One arginine on a helix of the target gives this site its character: the starting binder holds it from both ends of its longest loop. The target is a putative pre-16S rRNA nuclease from Candidatus Azambacteria, and the binder is a nanobody, numbered here straight along its chain. Structures and binding changes alike were computed by a model that judges predicted interfaces; none of it was measured.

Target sequence: MKYLGIDYGEKRIGIAVSDDNGMIAFPHATIENISSTLAEIKKICDAEKPVQIVIGMPMLIGEVSPFMRTIRMFGDALARFVQIPVVYENEIFTTKMATRDGAKKNTLDQSSAALILQSWIDRNRKKE

Starting binder, the first parent: DVQLVESGGGLVQPGGSLRLSCAASGRTFSRYAMGWFRQAPGKEREFVVAISGGGITIDAVSLEGRFTISRDNAKNTVYLQINSLRPEDTAVYYCASVEVDINVMSSNDFLYDYWGQGTLVTVSS

This is the structural model for those sequences.
């Protein structure tokens, strides 16, 4: 089972893909967040054939932000567009750890997507 | 607005099984993703299992497949089947719902808009 991870940003979107057994997440690509974004993600999905998409959801504890609503709109649209199940995952610790652990400020967003996806794999699974 | 009412909690023996129910009020139940969460005394609420409107499910790995969610859209009800009960499964179990695309769900509790009051499951030690 292969999974896809997404770190959604206003300007750029990071993409990660798991191994074929859904155990280890790898950085895959960073794409621009523009009008063709869903089509670009579909190309990746057609090539990698994931059975589940994981989208990071950044938040302050106990608060819902306008950015969270934007990510939800994106994720719902993506699920419809590619017809692959989408799950939202809390990325508070994943995003902050990547930034705080000396990651370069312009490090590829795909590395953050891999951390999000790995965190989900470690705690959850898609049931058959 | 949706109202959720959990039932089926109680005292059970280790190794036993229990089925919880969550009855939803309101229209368009099939447009909701549903989740079960639990909170043990003194601990943070944790994800157990979720089901999308289309029937796709996810569960927490730490629960070792002992928890199964299902839904009956004709009855506006979701169920939680709990097998091989352990004392550490003692908690208040909450049903939650959110209106999202039929292929979407969440393991993240703060994305759920509607919550039941919970039902207590006690596993004797």
């Amino acid at each position: 089972m292969k999974y896809l991870g997404i770190d959604y940003g206003e300007k750029r979107i990071g993409i990660a893909v798991s191994d074929d057994n859904g155990m280890i997440a790898f950085p895959h690509a960073t794409i621009e967040n523009i009008s063709s974004t869903l089509a670009e993600i579909k190309k990746i999905c057609d090539a990698e054939k994931p059975v589940q998409i994981v989208i990071g959801m950044p938040m302050l504890i106990g608060e819902v932000s306008p950015f969270m609503r934007t990510i939800r709109m994106f994720g719902d649209a993506l699920a419809r567009f590619v017809q692959i199940p989408v799950v939202y995952e809390n990325e508070i610790f994943t995003t902050k750890m990547a930034t705080r652990d000396g990651a370069k400020k312009n490090t590829l967003d795909q590395s953050s997507a891999a951390l999000i996806l790995q965190s989900w794999i470690d705690r959850n699974r898609k049931k058959e | 607005d949706v109202q959720l009412v959990e039932s089926g909690g109680g005292l059970v023996q280790p190794g036993g099984s229990l089925r919880l129910s969550c009855a939803a009020s309101g229209r368009t139940f099939s447009r909701y993703a549903m989740g079960w969460f639990r909170q043990a005394p003194g601990k943070e609420r944790e994800f157990v299992v979720a089901i999308s409107g289309g029937g796709i499910t996810i569960d927490a790995v730490s629960l070792e497949g002992r928890f199964t969610i299902s839904r009956d859209n004709a009855k506006n009800t979701v169920y939680l089947q709990i097998n091989s009960l352990r004392p550490e499964d003692t908690a208040v179990y909450y049903c939650a719902s959110v209106e999202v695309d039929i292929n979407v769900m969440s393991s993240n509790d703060f994305l759920y808009d509607y919550w039941g009051q919970g039902t207590l499951v006690t596993v004797s030690s």

That arginine is R72. In the starting model, the binder's D113 forms a salt bridge with it and the backbone of E99 hydrogen-bonds to it. Between those two, CDR3 runs along the target strand V86 to N90, while CDR2 lies against the strand around R125.

## Mutant 1: positions 100 and 104

This mutant combined V to I at position 100 with V to F at position 104, both in CDR3. Its predicted affinity for the target fell far below the parent's, so the parent stayed. V100 had packed against the target's D76 and V104 against its Y88, and the model placed neither replacement with confidence. The extra bulk of phenylalanine may have been too much at 104, but the edits were not separated.

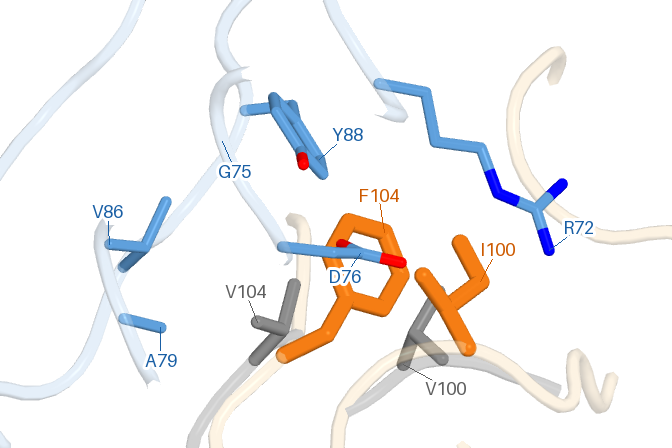
V to I at position 100 and V to F at position 104, laid onto the earlier design's pose, with the old side chains gray, the new ones orange and target residues including D76 and Y88 blue. The close-ups each come from a single predicted structure, whose polar contacts are dashed; the description keeps to bonds found in a majority of the models.

## Mutant 2: position 59

The edit was D to V at position 59, in CDR2. Set against the parent, its modelled binding was found to be much inferior, and the parent stayed. D59 had formed salt bridges with the target's R125 and K127, plus a backbone-to-backbone hydrogen bond with R125. Valine has no charge to offer those two basic residues, which probably explains the loss.

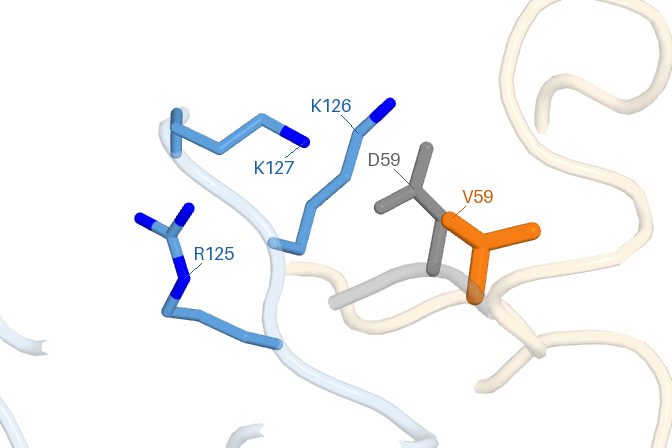
D to V at position 59, near the target's R125, K126 and K127.

## Mutant 3: positions 58 and 100

Here I to S at position 58 in CDR2 came with V to D at position 100 in CDR3. Now, when it came to this pair, predicted binding got much worse, and the parent was kept. I58 had packed on the target's W120 and R125, and V100 on D76. An aspartate facing D76 would bring two negative charges together, a likely problem, though either edit could have done the damage.

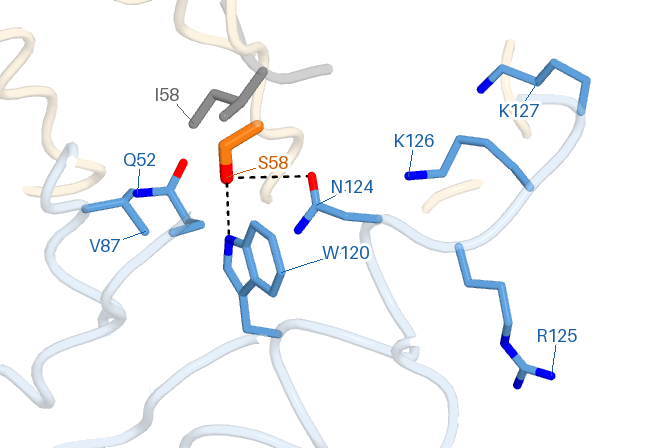
I to S at position 58, near target residues including W120 and R125.

## Mutant 4: position 111

The edit was L to I at position 111, late in CDR3. Modelled in complex with the target, this mutant was seemingly a far weaker binder, so the parent stayed. L111 had packed between M57 and Y88 on the target's strands. Isoleucine is just as greasy and has the same atoms, but it branches right beside the backbone, and that shape may not have suited the spot.

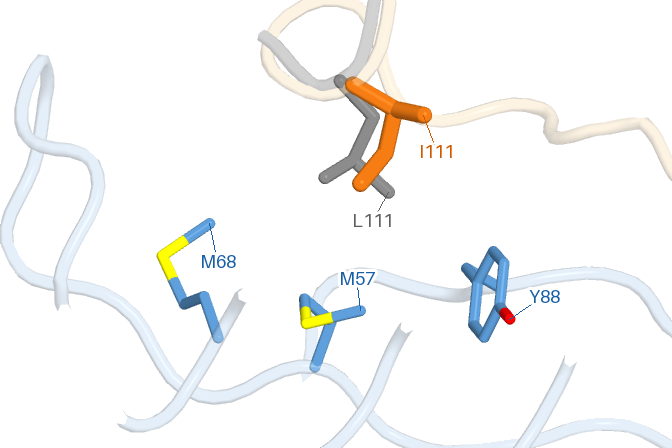
L to I at position 111, laid onto the earlier design's pose, near the target's M57, M68 and Y88.

## Mutant 5: positions 100 and 105

This one joined V to H at position 100 with M to L at position 105, both in CDR3. Relative to the parent, the pair greatly weakened the predicted association with the target, and neither edit was kept. V100 had packed on D76. M105 had packed on V87 and made backbone-to-backbone hydrogen bonds with V86 and Y88. Leucine is greasy too, so the contacts don't explain the size of the drop.

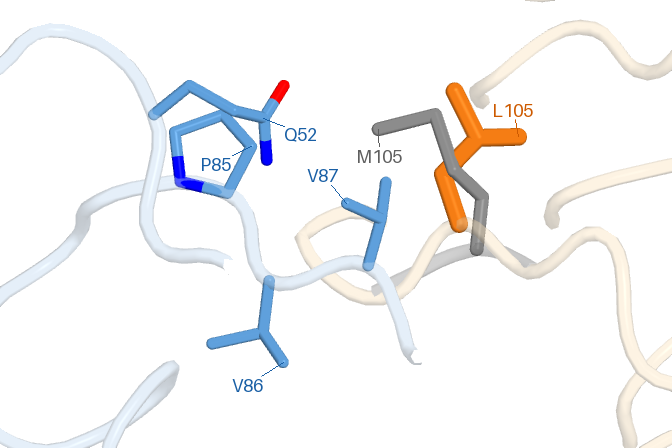
M to L at position 105, near the target's Q52, P85, V86 and V87.

## Mutant 6: position 107

The edit was S to I at position 107, in CDR3. With it, the complex was predicted to form far less readily, and the parent stayed. S107 had hydrogen-bonded to the target's E89. Isoleucine's side chain cannot hydrogen-bond, which is the likeliest reason.

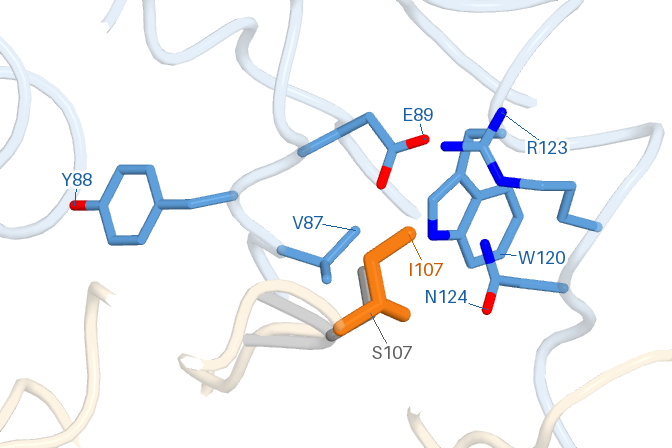
S to I at position 107, laid onto the earlier design's pose, near target residues including Y88 and E89.

## Mutant 7: positions 101 and 111

Two CDR3 edits came together: D to E at position 101 and L to M at position 111. The predicted affinity for the target rose above the parent's, and both edits were carried forward. D101 had packed on the helix residues D76 and R80; E101 kept those contacts and added a salt bridge with R80. M111 kept L111's packing on M57 and Y88 and also reached R72. The new charge pairing may have helped, but the gain can't be assigned to one edit.

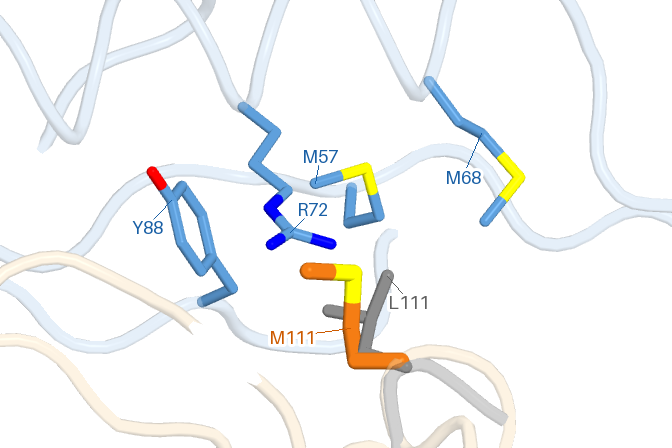
L to M at position 111, near the target's M57, M68, R72 and Y88.

## Mutant 8: positions 99 and 110

This mutant paired E to G at position 99 with F to R at position 110, at either end of CDR3. Set against the new parent, its modelled binding was much inferior, and neither edit was kept. The backbone of E99 had hydrogen-bonded to R72, and F110 had packed on the target's M59. Swapping a greasy ring for a charged arginine beside a methionine probably hurt, though the glycine may share the blame.

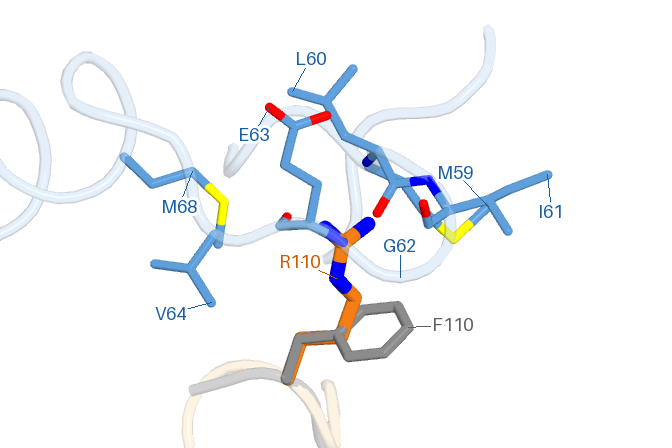
F to R at position 110, laid onto the earlier design's pose, near target residues including M59, V64 and M68.

## Mutant 9: positions 103 and 108

N to L at position 103 was made together with N to F at position 108, both in CDR3. Now, when it came to this pair, predicted binding got better, and both edits joined the parent. N103 had packed on P85; L103 packed on Q83 instead and kept the backbone-to-backbone hydrogen bond with V86. N108 had touched only N90, whereas F108 spread over M57, E89 and N90. More greasy surface against the target is a plausible reason, with the credit shared.

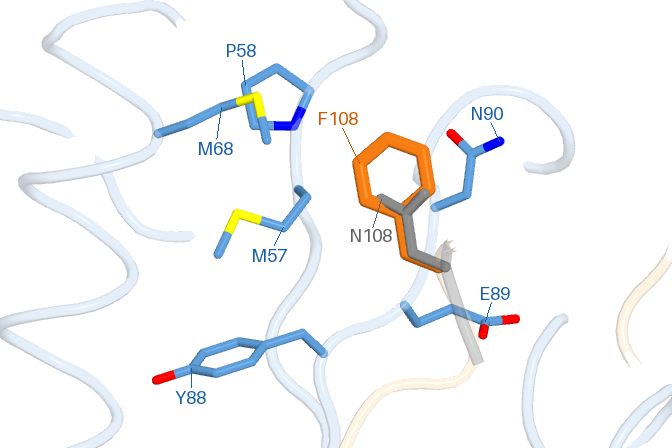
N to F at position 108, near target residues including M57, E89 and N90.

## Mutant 10: position 57

The edit was T to K at position 57, in CDR2. Modelled in complex with the target, this mutant was seemingly a stronger binder than the parent, and K57 was carried forward. T57 had made only marginal contact with the target's K126; K57 showed a backbone-to-backbone hydrogen bond with K127. The starting threonine had shown that same bond, and a lysine has no obvious charge partner in K126 or K127, so the contacts don't explain what the new side chain adds.

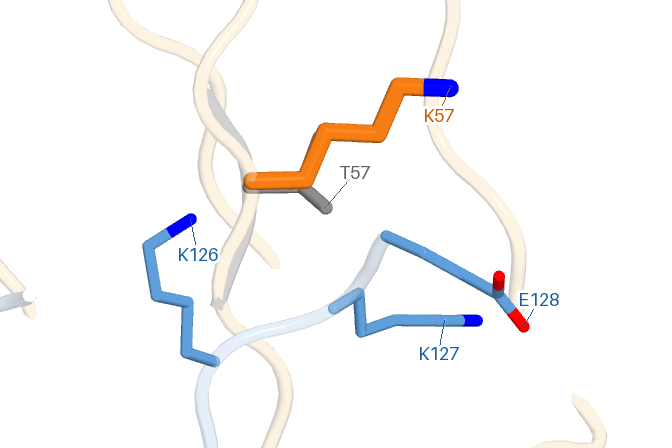
T to K at position 57, near the target's K126, K127 and E128.

## Mutant 11: position 113

The edit was D to S at position 113, at the end of CDR3. Relative to the parent, it greatly weakened the predicted association with the target, and D113 stayed. That aspartate had held the salt bridge with R72. Serine is polar but uncharged, so it could not replace it.

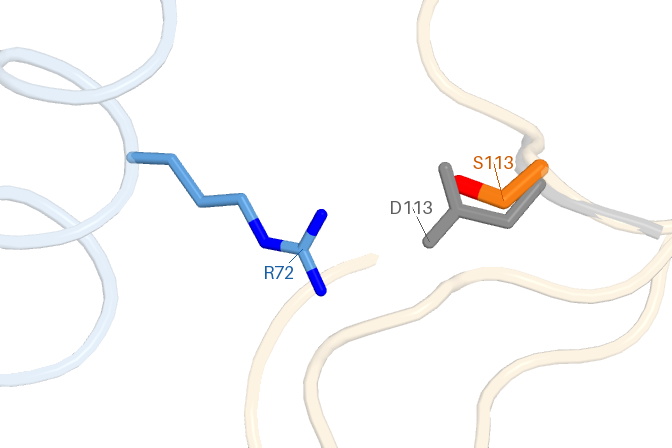
D to S at position 113, laid onto the earlier design's pose, near the target's R72.

## Mutant 12: position 111

The edit was M to I at position 111. With it, the complex was predicted to form far less readily, and the parent kept M111. The methionine had packed on M57, R72 and Y88, and the model found no dependable placement for its replacement. As with L to I here, the branch next to the backbone is the suspect.

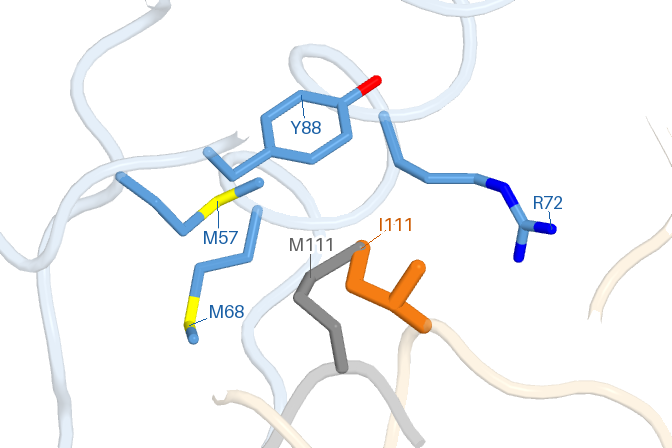
M to I at position 111, near the target's M57, M68, R72 and Y88.

## Mutant 13: positions 101 and 107

E to D at position 101 was combined with S to G at position 107. The predicted affinity for the target fell far below the parent's, and neither edit was kept. D101 still packed on D76 and R80 and kept the salt bridge with R80. S107, though, had bonded to Y88 through its backbone and its side chain, and also to E89; G107 held no steady contact. Losing the serine side chain is the likelier culprit, but CDR2 also lost contacts with R125 and K127, and the edits weren't tested apart.

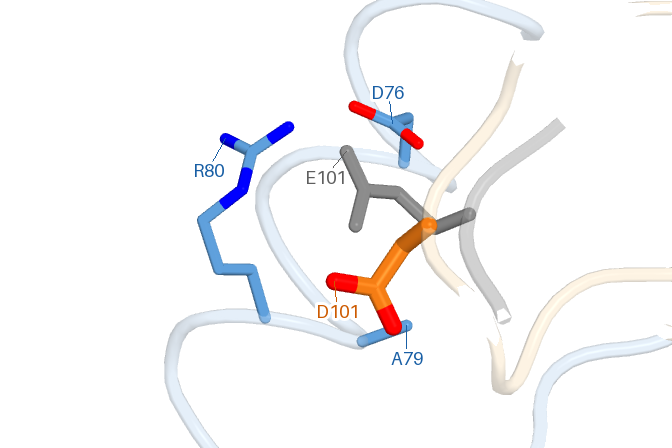
E to D at position 101, near the target's D76, A79 and R80.

## Mutant 14: positions 101 and 103

This mutant joined E to D at position 101 with L to G at position 103. Set against the parent, its modelled binding was much inferior, so E101 and L103 stayed. L103 had packed on Q83 and bonded to V86 through its backbone. Glycine has no side chain to cover Q83, which may be part of the reason, but the shorter acid at 101 can't be ruled out.

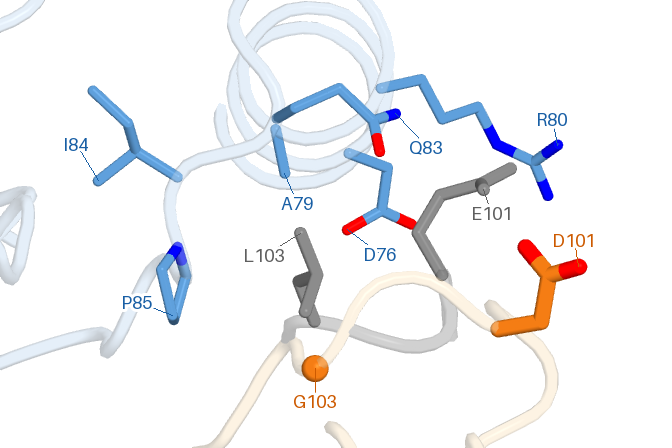
L to G at position 103 and E to D at position 101, near target residues including R80, Q83 and P85.

## Mutant 15: position 111

The edit was M to V at position 111. Now, when it came to this one, predicted binding got much worse, and M111 stayed. Valine, too, is greasy but branches beside the backbone, and it is shorter than the methionine that had packed on M57, R72 and Y88.

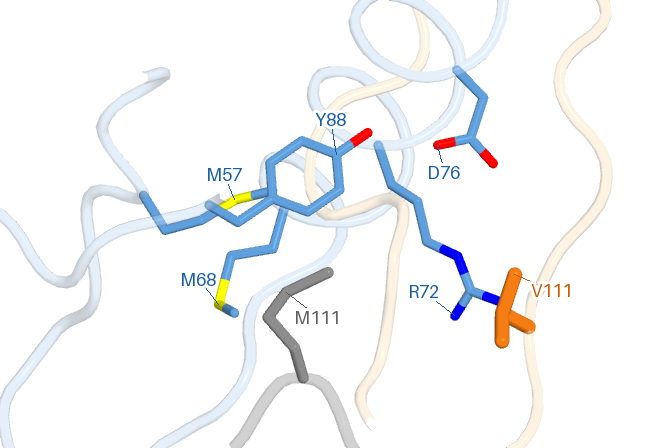
M to V at position 111, laid onto the earlier design's pose, near target residues including M57, R72 and Y88.

## What this target wants from a binder

The overall best was mutant 10, carrying K57, E101, L103, F108 and M111. It was predicted to bind far more strongly than the starting design.

Final binder: DVQLVESGGGLVQPGGSLRLSCAASGRTFSRYAMGWFRQAPGKEREFVVAISGGGIKIDAVSLEGRFTISRDNAKNTVYLQINSLRPEDTAVYYCASVEVEILVMSSFDFMYDYWGQGTLVTVSS

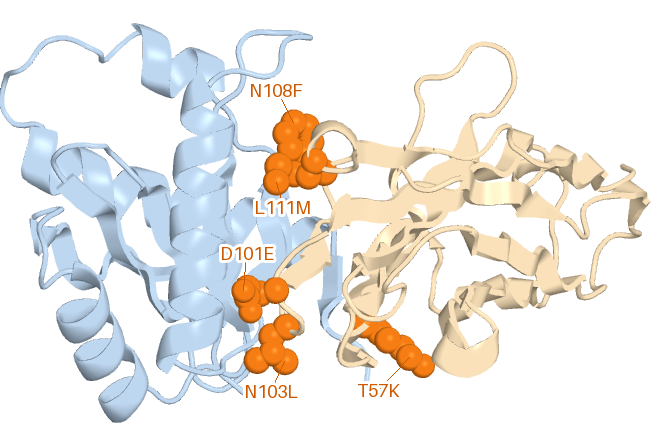
The whole final complex, with the target pale blue, the binder pale orange and the side chains that differ from the start shown as orange spheres.

The predictions favor acids facing the target's basic residues: D113 for R72, and D59 for R125 and K127. Removing either charge on its own was costly. An acid at 101 also suits R80; glutamate arrived in a winning pair, and going back to aspartate was only tried beside other edits.

Position 111 gives the clearest lesson on shape. The predictions favor an unbranched start to a greasy side chain, as in leucine or methionine, and disfavor isoleucine and valine. Position 107 favors serine, which can hydrogen-bond to Y88 and E89; isoleucine failed alone, glycine in a pair.

Greasy side chains at 103 and 108 look favorable, though they were only credited together. Lysine at 57 was favored on its own, for reasons the contacts leave open. V100 is best left alone on this evidence, since isoleucine, aspartate and histidine all appeared in losing pairs. The same caution, with the same doubt, covers I58, E99, V104, M105 and F110.